The target was a ketosteroid isomerase-like protein from Arthrobacter.

Target sequence: MDFDTVLAQYHEALDTFARGDARDIKRLYSHGRDIVLANPFGPAVRGWADVEERTDFAVAHFRDGECRSFDSLYRLVSADTAVIHEVEHWKAKVSGRAEASPFILRVTTVFRREDGTWHVALRHADPISSPDDNGPLRGGRA

Starting minibinder sequence: MRRRYRSFELDMTEEEVRRNPIEYIGMALDILDENGMEEHAMNSLLGSTLKEEDGKLYIIVRVDQYENL

Predicted starting complex, target first:
Amino acid sequence: MDFDTVLAQYHEALDTFARGDARDIKRLYSHGRDIVLANPFGPAVRGWADVEERTDFAVAHFRDGECRSFDSLYRLVSADTAVIHEVEHWKAKVSGRAEASPFILRVTTVFRREDGTWHVALRHADPISSPDDNGPLRGGRA
Amino acid sequence: MRRRYRSFELDMTEEEVRRNPIEYIGMALDILDENGMEEHAMNSLLGSTLKEEDGKLYIIVRVDQYENL
Repeated sequence: MDFDTVLAQYHEALDTFARGDARDIKRLYSHGRDIVLANPFGPAVRGWADVEERTDFAVAHFRDGECRSFDSLYRLVSADTAVIHEVEHWKAKVSGRAEASPFILRVTTVFRREDGTWHVALRHADPISSPDDNGPLRGGRA
Repeated sequence: MRRRYRSFELDMTEEEVRRNPIEYIGMALDILDENGMEEHAMNSLLGSTLKEEDGKLYIIVRVDQYENL
């Protein structure tokens, strides 16, 4: 399976995630002990058990959303490793609120081939400032 | 511009936030909306820090990035 097909599946899995369904993103993740998720909901976690738990925690916050716009900023695809950096444009009803909340994330995703199939090995997602800004400067943790 | 922050007291303890993360996120978004940050509330929340001081819990939000938008 070529990388472009898996990347499209990854983007669709994020769109489905915005609607409260993590099944596809979990299937795309490698279930190894060395994989990493670093999203804005807490500190980075390593290994499938913790990554699955963090993914379930994050998805529980979202209903009725979408993630369908991706600004591709970097891409490197080798035989068994791929790295992308994208800006992801999200919106979703968060934490039971009636109105959708838009948000944008800067995301690095690392994929690796395992047994002939591409899997996500690392996702690092951080919020960014307004498009009119040079990006966030951080004083602490969230 | 210089970095500027605002703090808002949460009516939750740190333990309650850990046990009730959905309630925390909803409360935090409501506070930010009510204080003029509705256009960027979710991104502000995602970039925020929790701080305990004098037995009270605060959300600390950077505001200089959005003030003139």

All structures and changes in binding described here were predicted by computation, and none was measured.

## Step 1: position 43

There was reason to expect that p.Asn43Glu would weaken binding to the target. Neither the starting binder nor this helix 3 variant could be placed reliably on the target, so no contact explained the loss. The starting design remained the running best.

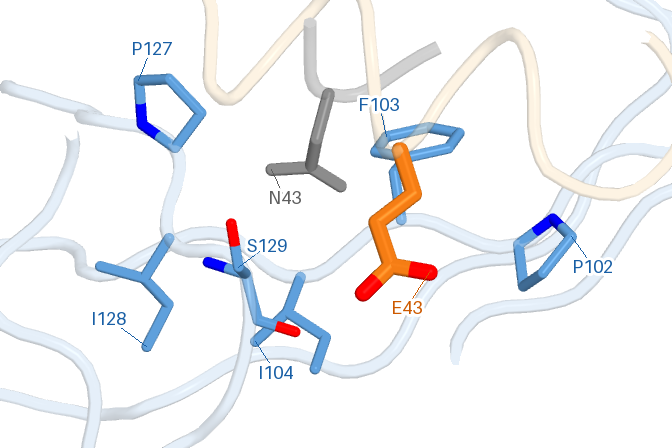
The p.Asn43Glu change, with the old side chain in gray, the new one in orange and target residues, including Phe103, Ile104 and Ile128, in blue. Dashes in these pictures mark polar contacts in a single prediction; only those that persist from model to model count as bonds in the text.

## Step 2: positions 21 and 22

The p.Pro21Ala/p.Ile22Val variant was predicted to lose affinity for the target. Both changes made helix 2 side chains smaller, but the binding mode stayed uncertain and their effects could not be separated. Neither was kept.

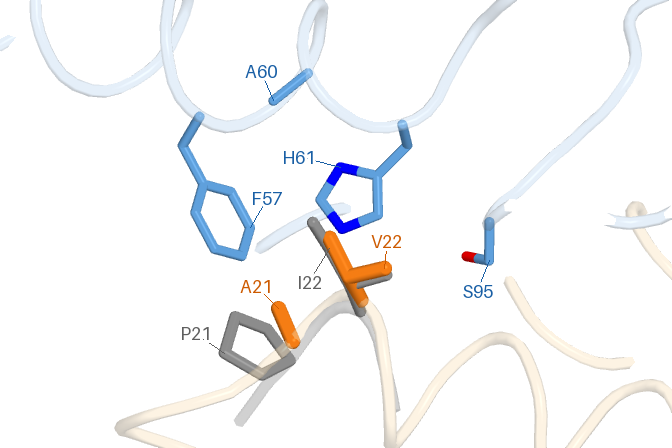
The p.Pro21Ala/p.Ile22Val changes with target Phe57, Ala60, His61 and Ser95.

## Step 3: position 25

Introducing p.Ile25Phe into the binder greatly increased its predicted affinity. The complex now had a well-defined arrangement, in which Phe25 on helix 2 rested against target Phe41 and His61. A broad aromatic ring probably suited these two rings better than the shorter, branched isoleucine had. The variant became the running best.

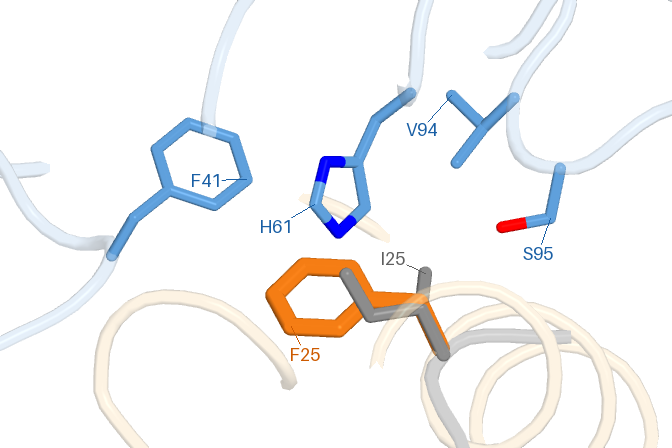
The p.Ile25Phe change with target Phe41, His61, Val94 and Ser95.

## Step 4: position 65

The change p.Gln65Ser was expected to make binding neither appreciably stronger nor weaker. Gln65, in a binder loop, had lain against target Ser130, whereas the shorter serine made no lasting contact. That interaction apparently contributed little, and the running best kept its glutamine.

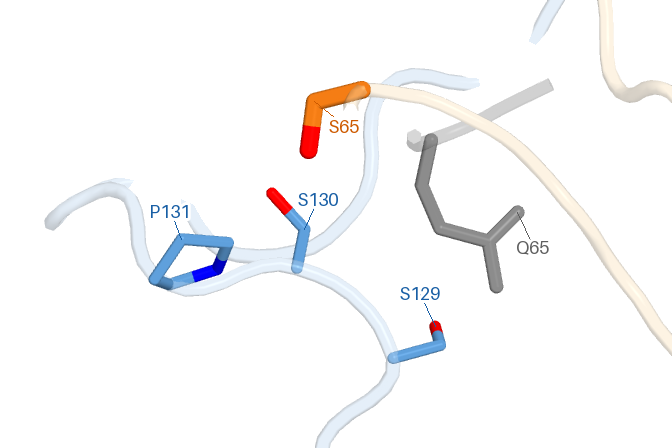
The p.Gln65Ser change with target Ser129, Ser130 and Pro131.

## Step 5: position 42

The p.Met42Ala variant was predicted to lose much of its affinity. Met42 on binder helix 3 had nestled against target Phe62, Val94 and Phe103; with alanine, the binder no longer had a dependable placement. A methyl group was presumably too short to reach across this hydrophobic patch. Methionine was retained.

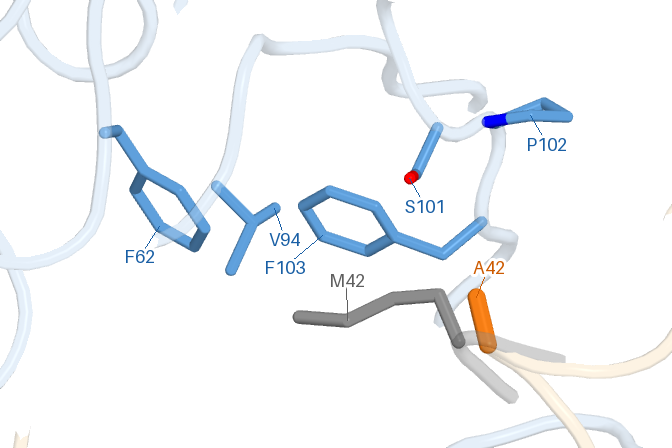
The p.Met42Ala variant laid onto the earlier design's pose, with target Phe62, Val94 and Phe103.

## Step 6: position 47

Introducing p.Gly47Val decreased the binder's computed affinity. Gly47 on helix 3 had only grazed target Pro127, and valine made fuller contact with it. The added contact did not explain the loss, although a branched side chain may have been awkward in the helix so close to the target. The change was discarded.

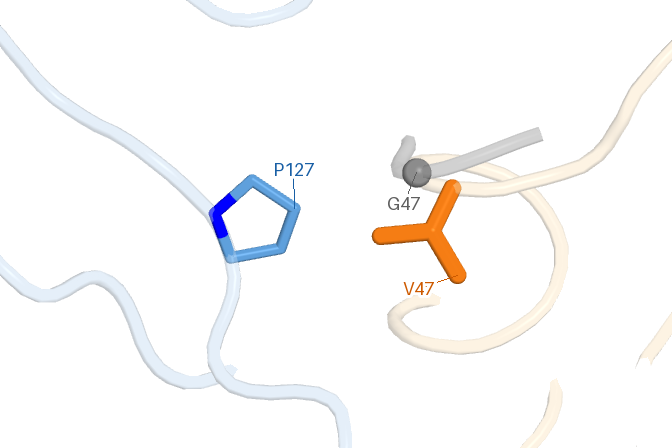
The p.Gly47Val change with target Pro127.

## Step 7: positions 26 and 66

There was reason to expect weaker binding from p.Gly26Glu/p.Tyr66His. On helix 2, the backbone of Gly26 had formed a hydrogen bond to target Ser95; glutamate also bonded to Ser95 and lay against both it and target Arg97. In the binder loop, histidine lost the hydrogen bond from Tyr66 to the backbone of target Ser129.

The binder also shifted: its Ile22 lost a backbone hydrogen bond to target Ser95, and its Met42 exchanged contact with target Val94 for Ser101. Either change could have been responsible, and neither was carried forward.

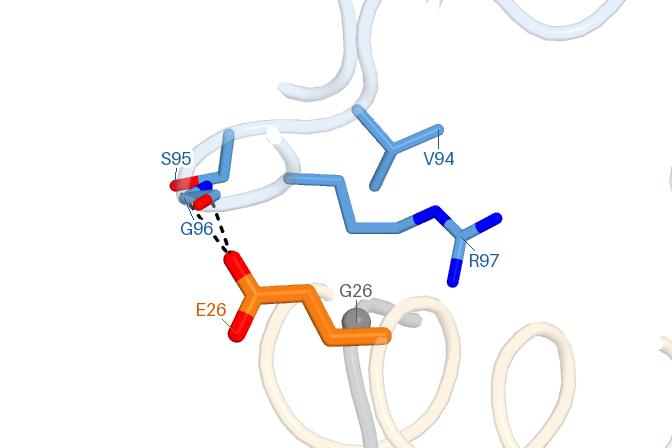
The p.Gly26Glu change with target Val94, Ser95, Gly96 and Arg97.

## Step 8: position 43

The p.Asn43Ser variant was predicted to suffer a large loss of affinity. In the running best, Asn43 sat against target Phe103 and Ile128 and formed hydrogen bonds to the target backbone at Ile104 and Ile128. With serine, no reliable complex emerged. Although polar, serine probably lacked the reach and the paired donor and acceptor groups of the amide, so asparagine stayed.

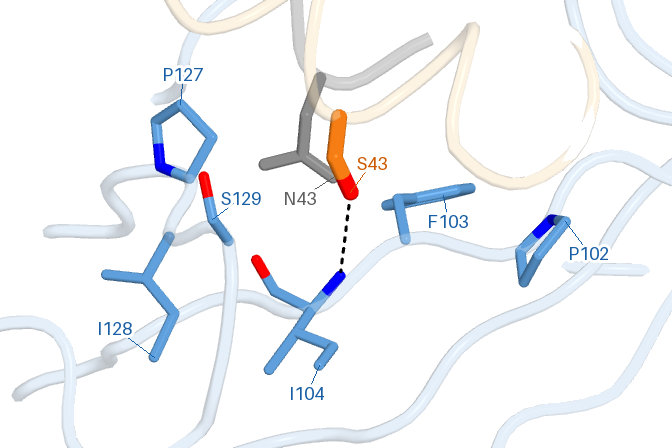
The p.Asn43Ser change with target Phe103, Ile104 and Ile128.

## Step 9: position 21

Introducing p.Pro21Ile sharply decreased the modelled affinity. Pro21, at the start of binder helix 2, had leaned on target Phe57, while the isoleucine variant could not be positioned with confidence. The compact proline ring may have both fitted the aromatic surface and helped to define the start of the helix. The running best was unchanged.

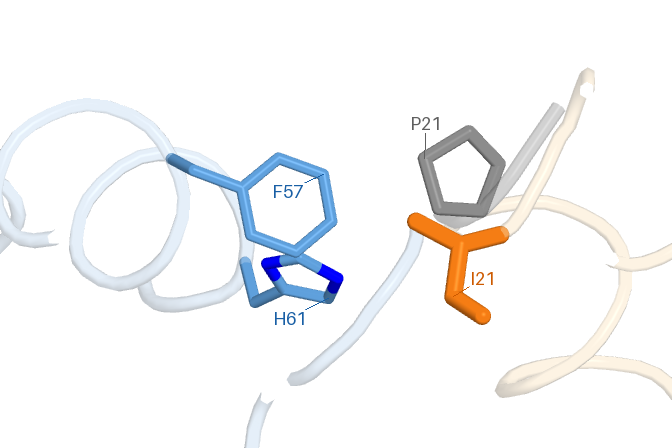
The p.Pro21Ile change with target Phe57 and His61.

## Step 10: positions 21 and 39

The pair p.Pro21Ile/p.Glu39Asp was expected to make binding much weaker. Here Ile21 met target Phe57 as proline had, and binder loop residue 39 only brushed target Pro102 with either side chain. The contacts thus left the loss unexplained, though it agreed with the result for p.Pro21Ile alone. Both changes were dropped.

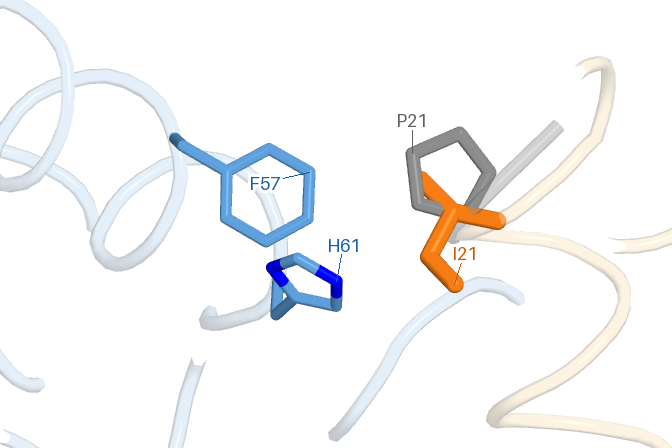
The p.Pro21Ile change in the double variant, with target Phe57 and His61.

## Step 11: position 46

The p.Leu46Lys variant was predicted to lose a great deal of affinity. Leu46 on binder helix 3 had covered target Pro40, Phe103 and Pro127, and lysine left the binding mode unresolved. These nonpolar rings probably offered too little compensation for stripping water from a charged group. Leucine was kept.

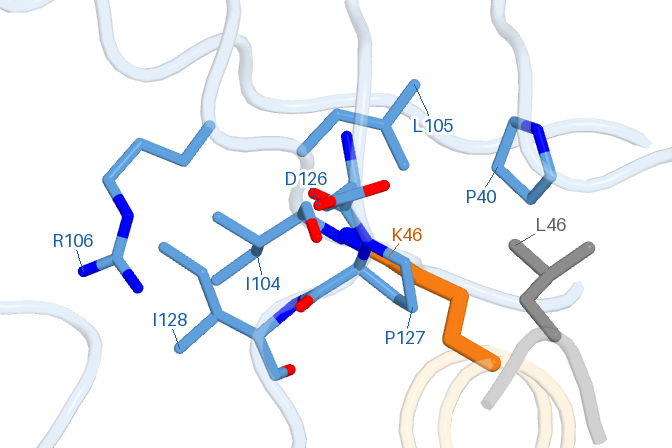
The p.Leu46Lys variant laid onto the earlier design's pose, with target Pro40, Leu105 and Pro127.

## Step 12: positions 20 and 67

Introducing p.Asn20Arg/p.Glu67Pro increased the binder's predicted affinity. Neither loop position made persistent contact with the target before or after, so direct interactions did not account for the gain. A stiffer loop or a less negative overall charge might have helped, but neither change was tested alone. Both entered the running best.

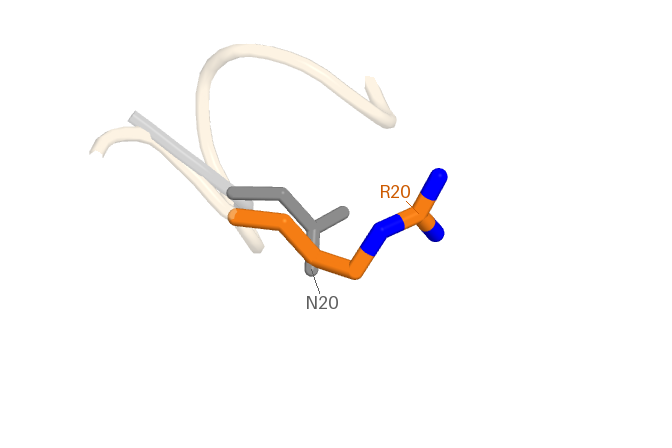
The p.Asn20Arg change, with no target residue close enough to be drawn.

## Step 13: position 33

There was reason to expect that p.Asp33Glu would strengthen binding. Both aspartate and glutamate at this helix 2 position formed a salt bridge with target Arg97. The extra methylene may have allowed a better geometry for the ion pair, and glutamate is also generally more favorable in a helix. The change was carried into the running best.

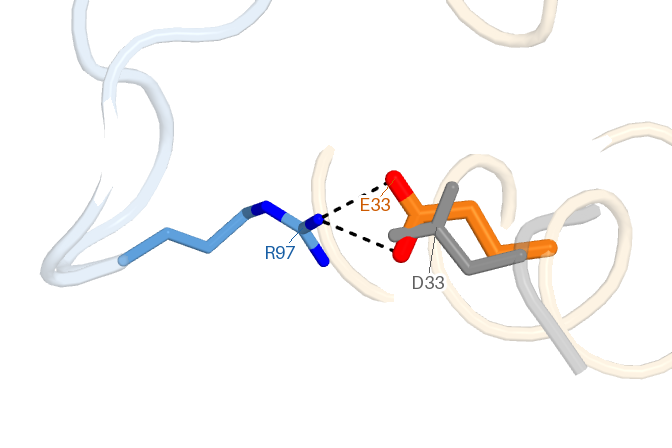
The p.Asp33Glu change with target Arg97.

## Step 14: positions 25 and 62

The p.Phe25Tyr/p.Arg62Leu variant was computed to lose much of its affinity. Binder Phe25 had by now been in contact with target Phe41, His61 and Val94; tyrosine kept the first two but lost Val94, and the binder moved on the target. Position 62, on binder strand 3, had no stable contact in either form. The added hydroxyl may have been poorly accommodated, but an effect of the strand change could not be excluded. Neither was adopted.

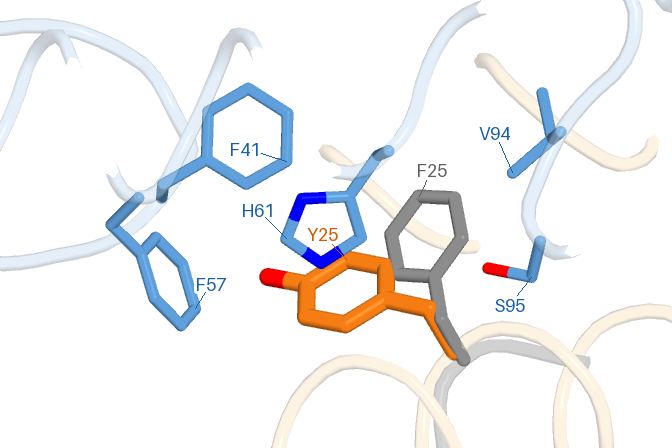
The p.Phe25Tyr change with target Phe41, Phe57, His61 and Val94.

## Step 15: position 43

Introducing p.Asn43Val greatly decreased the expected affinity, and the variant had no trustworthy placement. Valine is close to asparagine in size, but its side chain could not supply the hydrogen bonds to the backbone of target Ile104 and Ile128. This suggested that filling the space was insufficient, and the change was rejected.

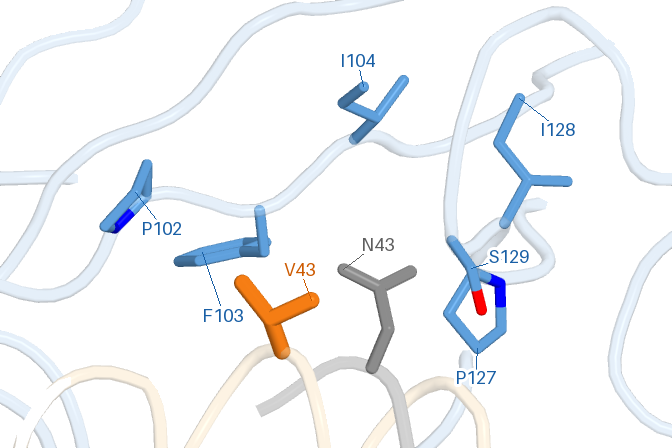
The p.Asn43Val change with target Phe103, Ile104 and Ile128.

## Step 16: positions 29 and 46

There was reason to expect far weaker binding from p.Leu29Pro/p.Leu46Phe. Binder residue 29 still lay against target Arg97, while Phe46 kept leucine's contacts with target Pro40, Phe41 and Pro127 but lost Phe103. As the binder shifted, its Phe25 and Met42 lost target Val94, and its Asn43 lost target Phe103. New contacts joined binder Phe25 to target Phe57 and binder Leu45 to target Val94.

Proline may have distorted helix 2, or the larger ring may have displaced helix 3. The two effects could not be distinguished, and the pair was discarded.

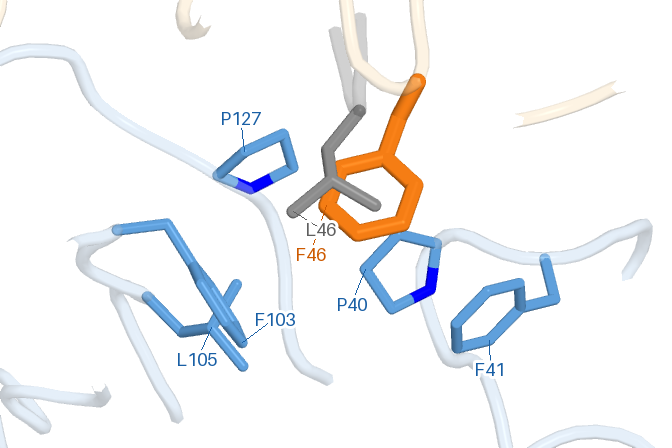
The p.Leu46Phe change with target Pro40, Phe41, Phe103 and Pro127.

## Step 17: position 43

The p.Asn43Phe variant was predicted to lose affinity heavily, and its position on the target was uncertain. The bulky ring could not replace the amide's hydrogen bonds to target Ile104 and Ile128. Together with the losses for glutamate, serine and valine, this implied a need for both the size and the bonding pattern of asparagine, which was retained.

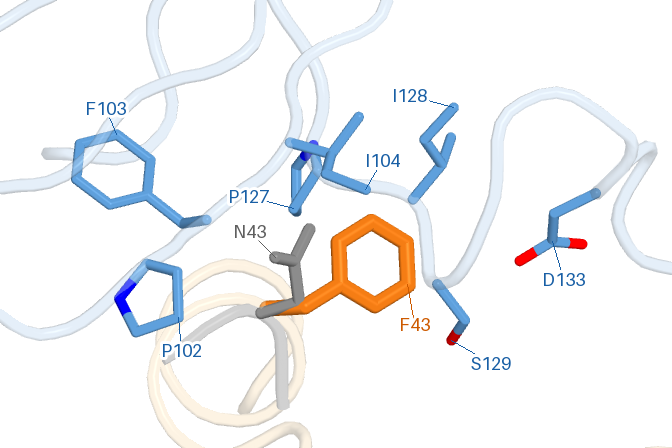
The p.Asn43Phe variant laid onto the earlier design's pose, with target Phe103, Ile104 and Ile128.

## The final design and the target's preferences

The best design overall arose at step 13 and carried p.Asn20Arg/p.Ile25Phe/p.Asp33Glu/p.Glu67Pro. It was predicted to bind far more strongly than the starting design, through a confidently modelled interface.

Final sequence: MRRRYRSFELDMTEEEVRRRPIEYFGMALDILEENGMEEHAMNSLLGSTLKEEDGKLYIIVRVDQYPNL

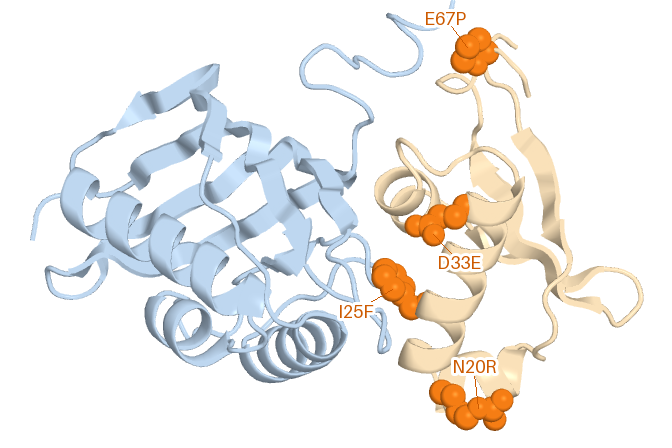
The whole final complex, with the target in pale blue, the binder in pale orange and side chains that differ from the start as orange spheres.

The predictions favored an interface carried by two binder helices. On helix 2, they favored phenylalanine at position 25, against target Phe41, His61 and Val94, and proline at position 21, against target Phe57. The backbones of binder Ile22 and Gly26 bonded to target Ser95. Target Arg97 was met by binder Leu29 and by acidic residues at positions 30 and 33, with glutamate preferred to aspartate at 33.

On helix 3, the predictions favored a long nonpolar methionine at position 42, against target Val94, Ser101 and Phe103, and leucine at 46, against target Pro40, Phe41, Phe103 and Pro127. Between them, they favored asparagine at 43, with its amide bonded to the target backbone. Away from the contacts, binder Arg20 and Pro67 helped as a pair.

The predictions argued against replacing binder Pro21 or Asn43, truncating Met42, placing a positive charge at position 46 or enlarging Gly47 to valine. Tyrosine at 25, glutamate at 26, proline at 29 and phenylalanine at 46 also appeared best avoided, though less certainly, since each was tried only alongside another change.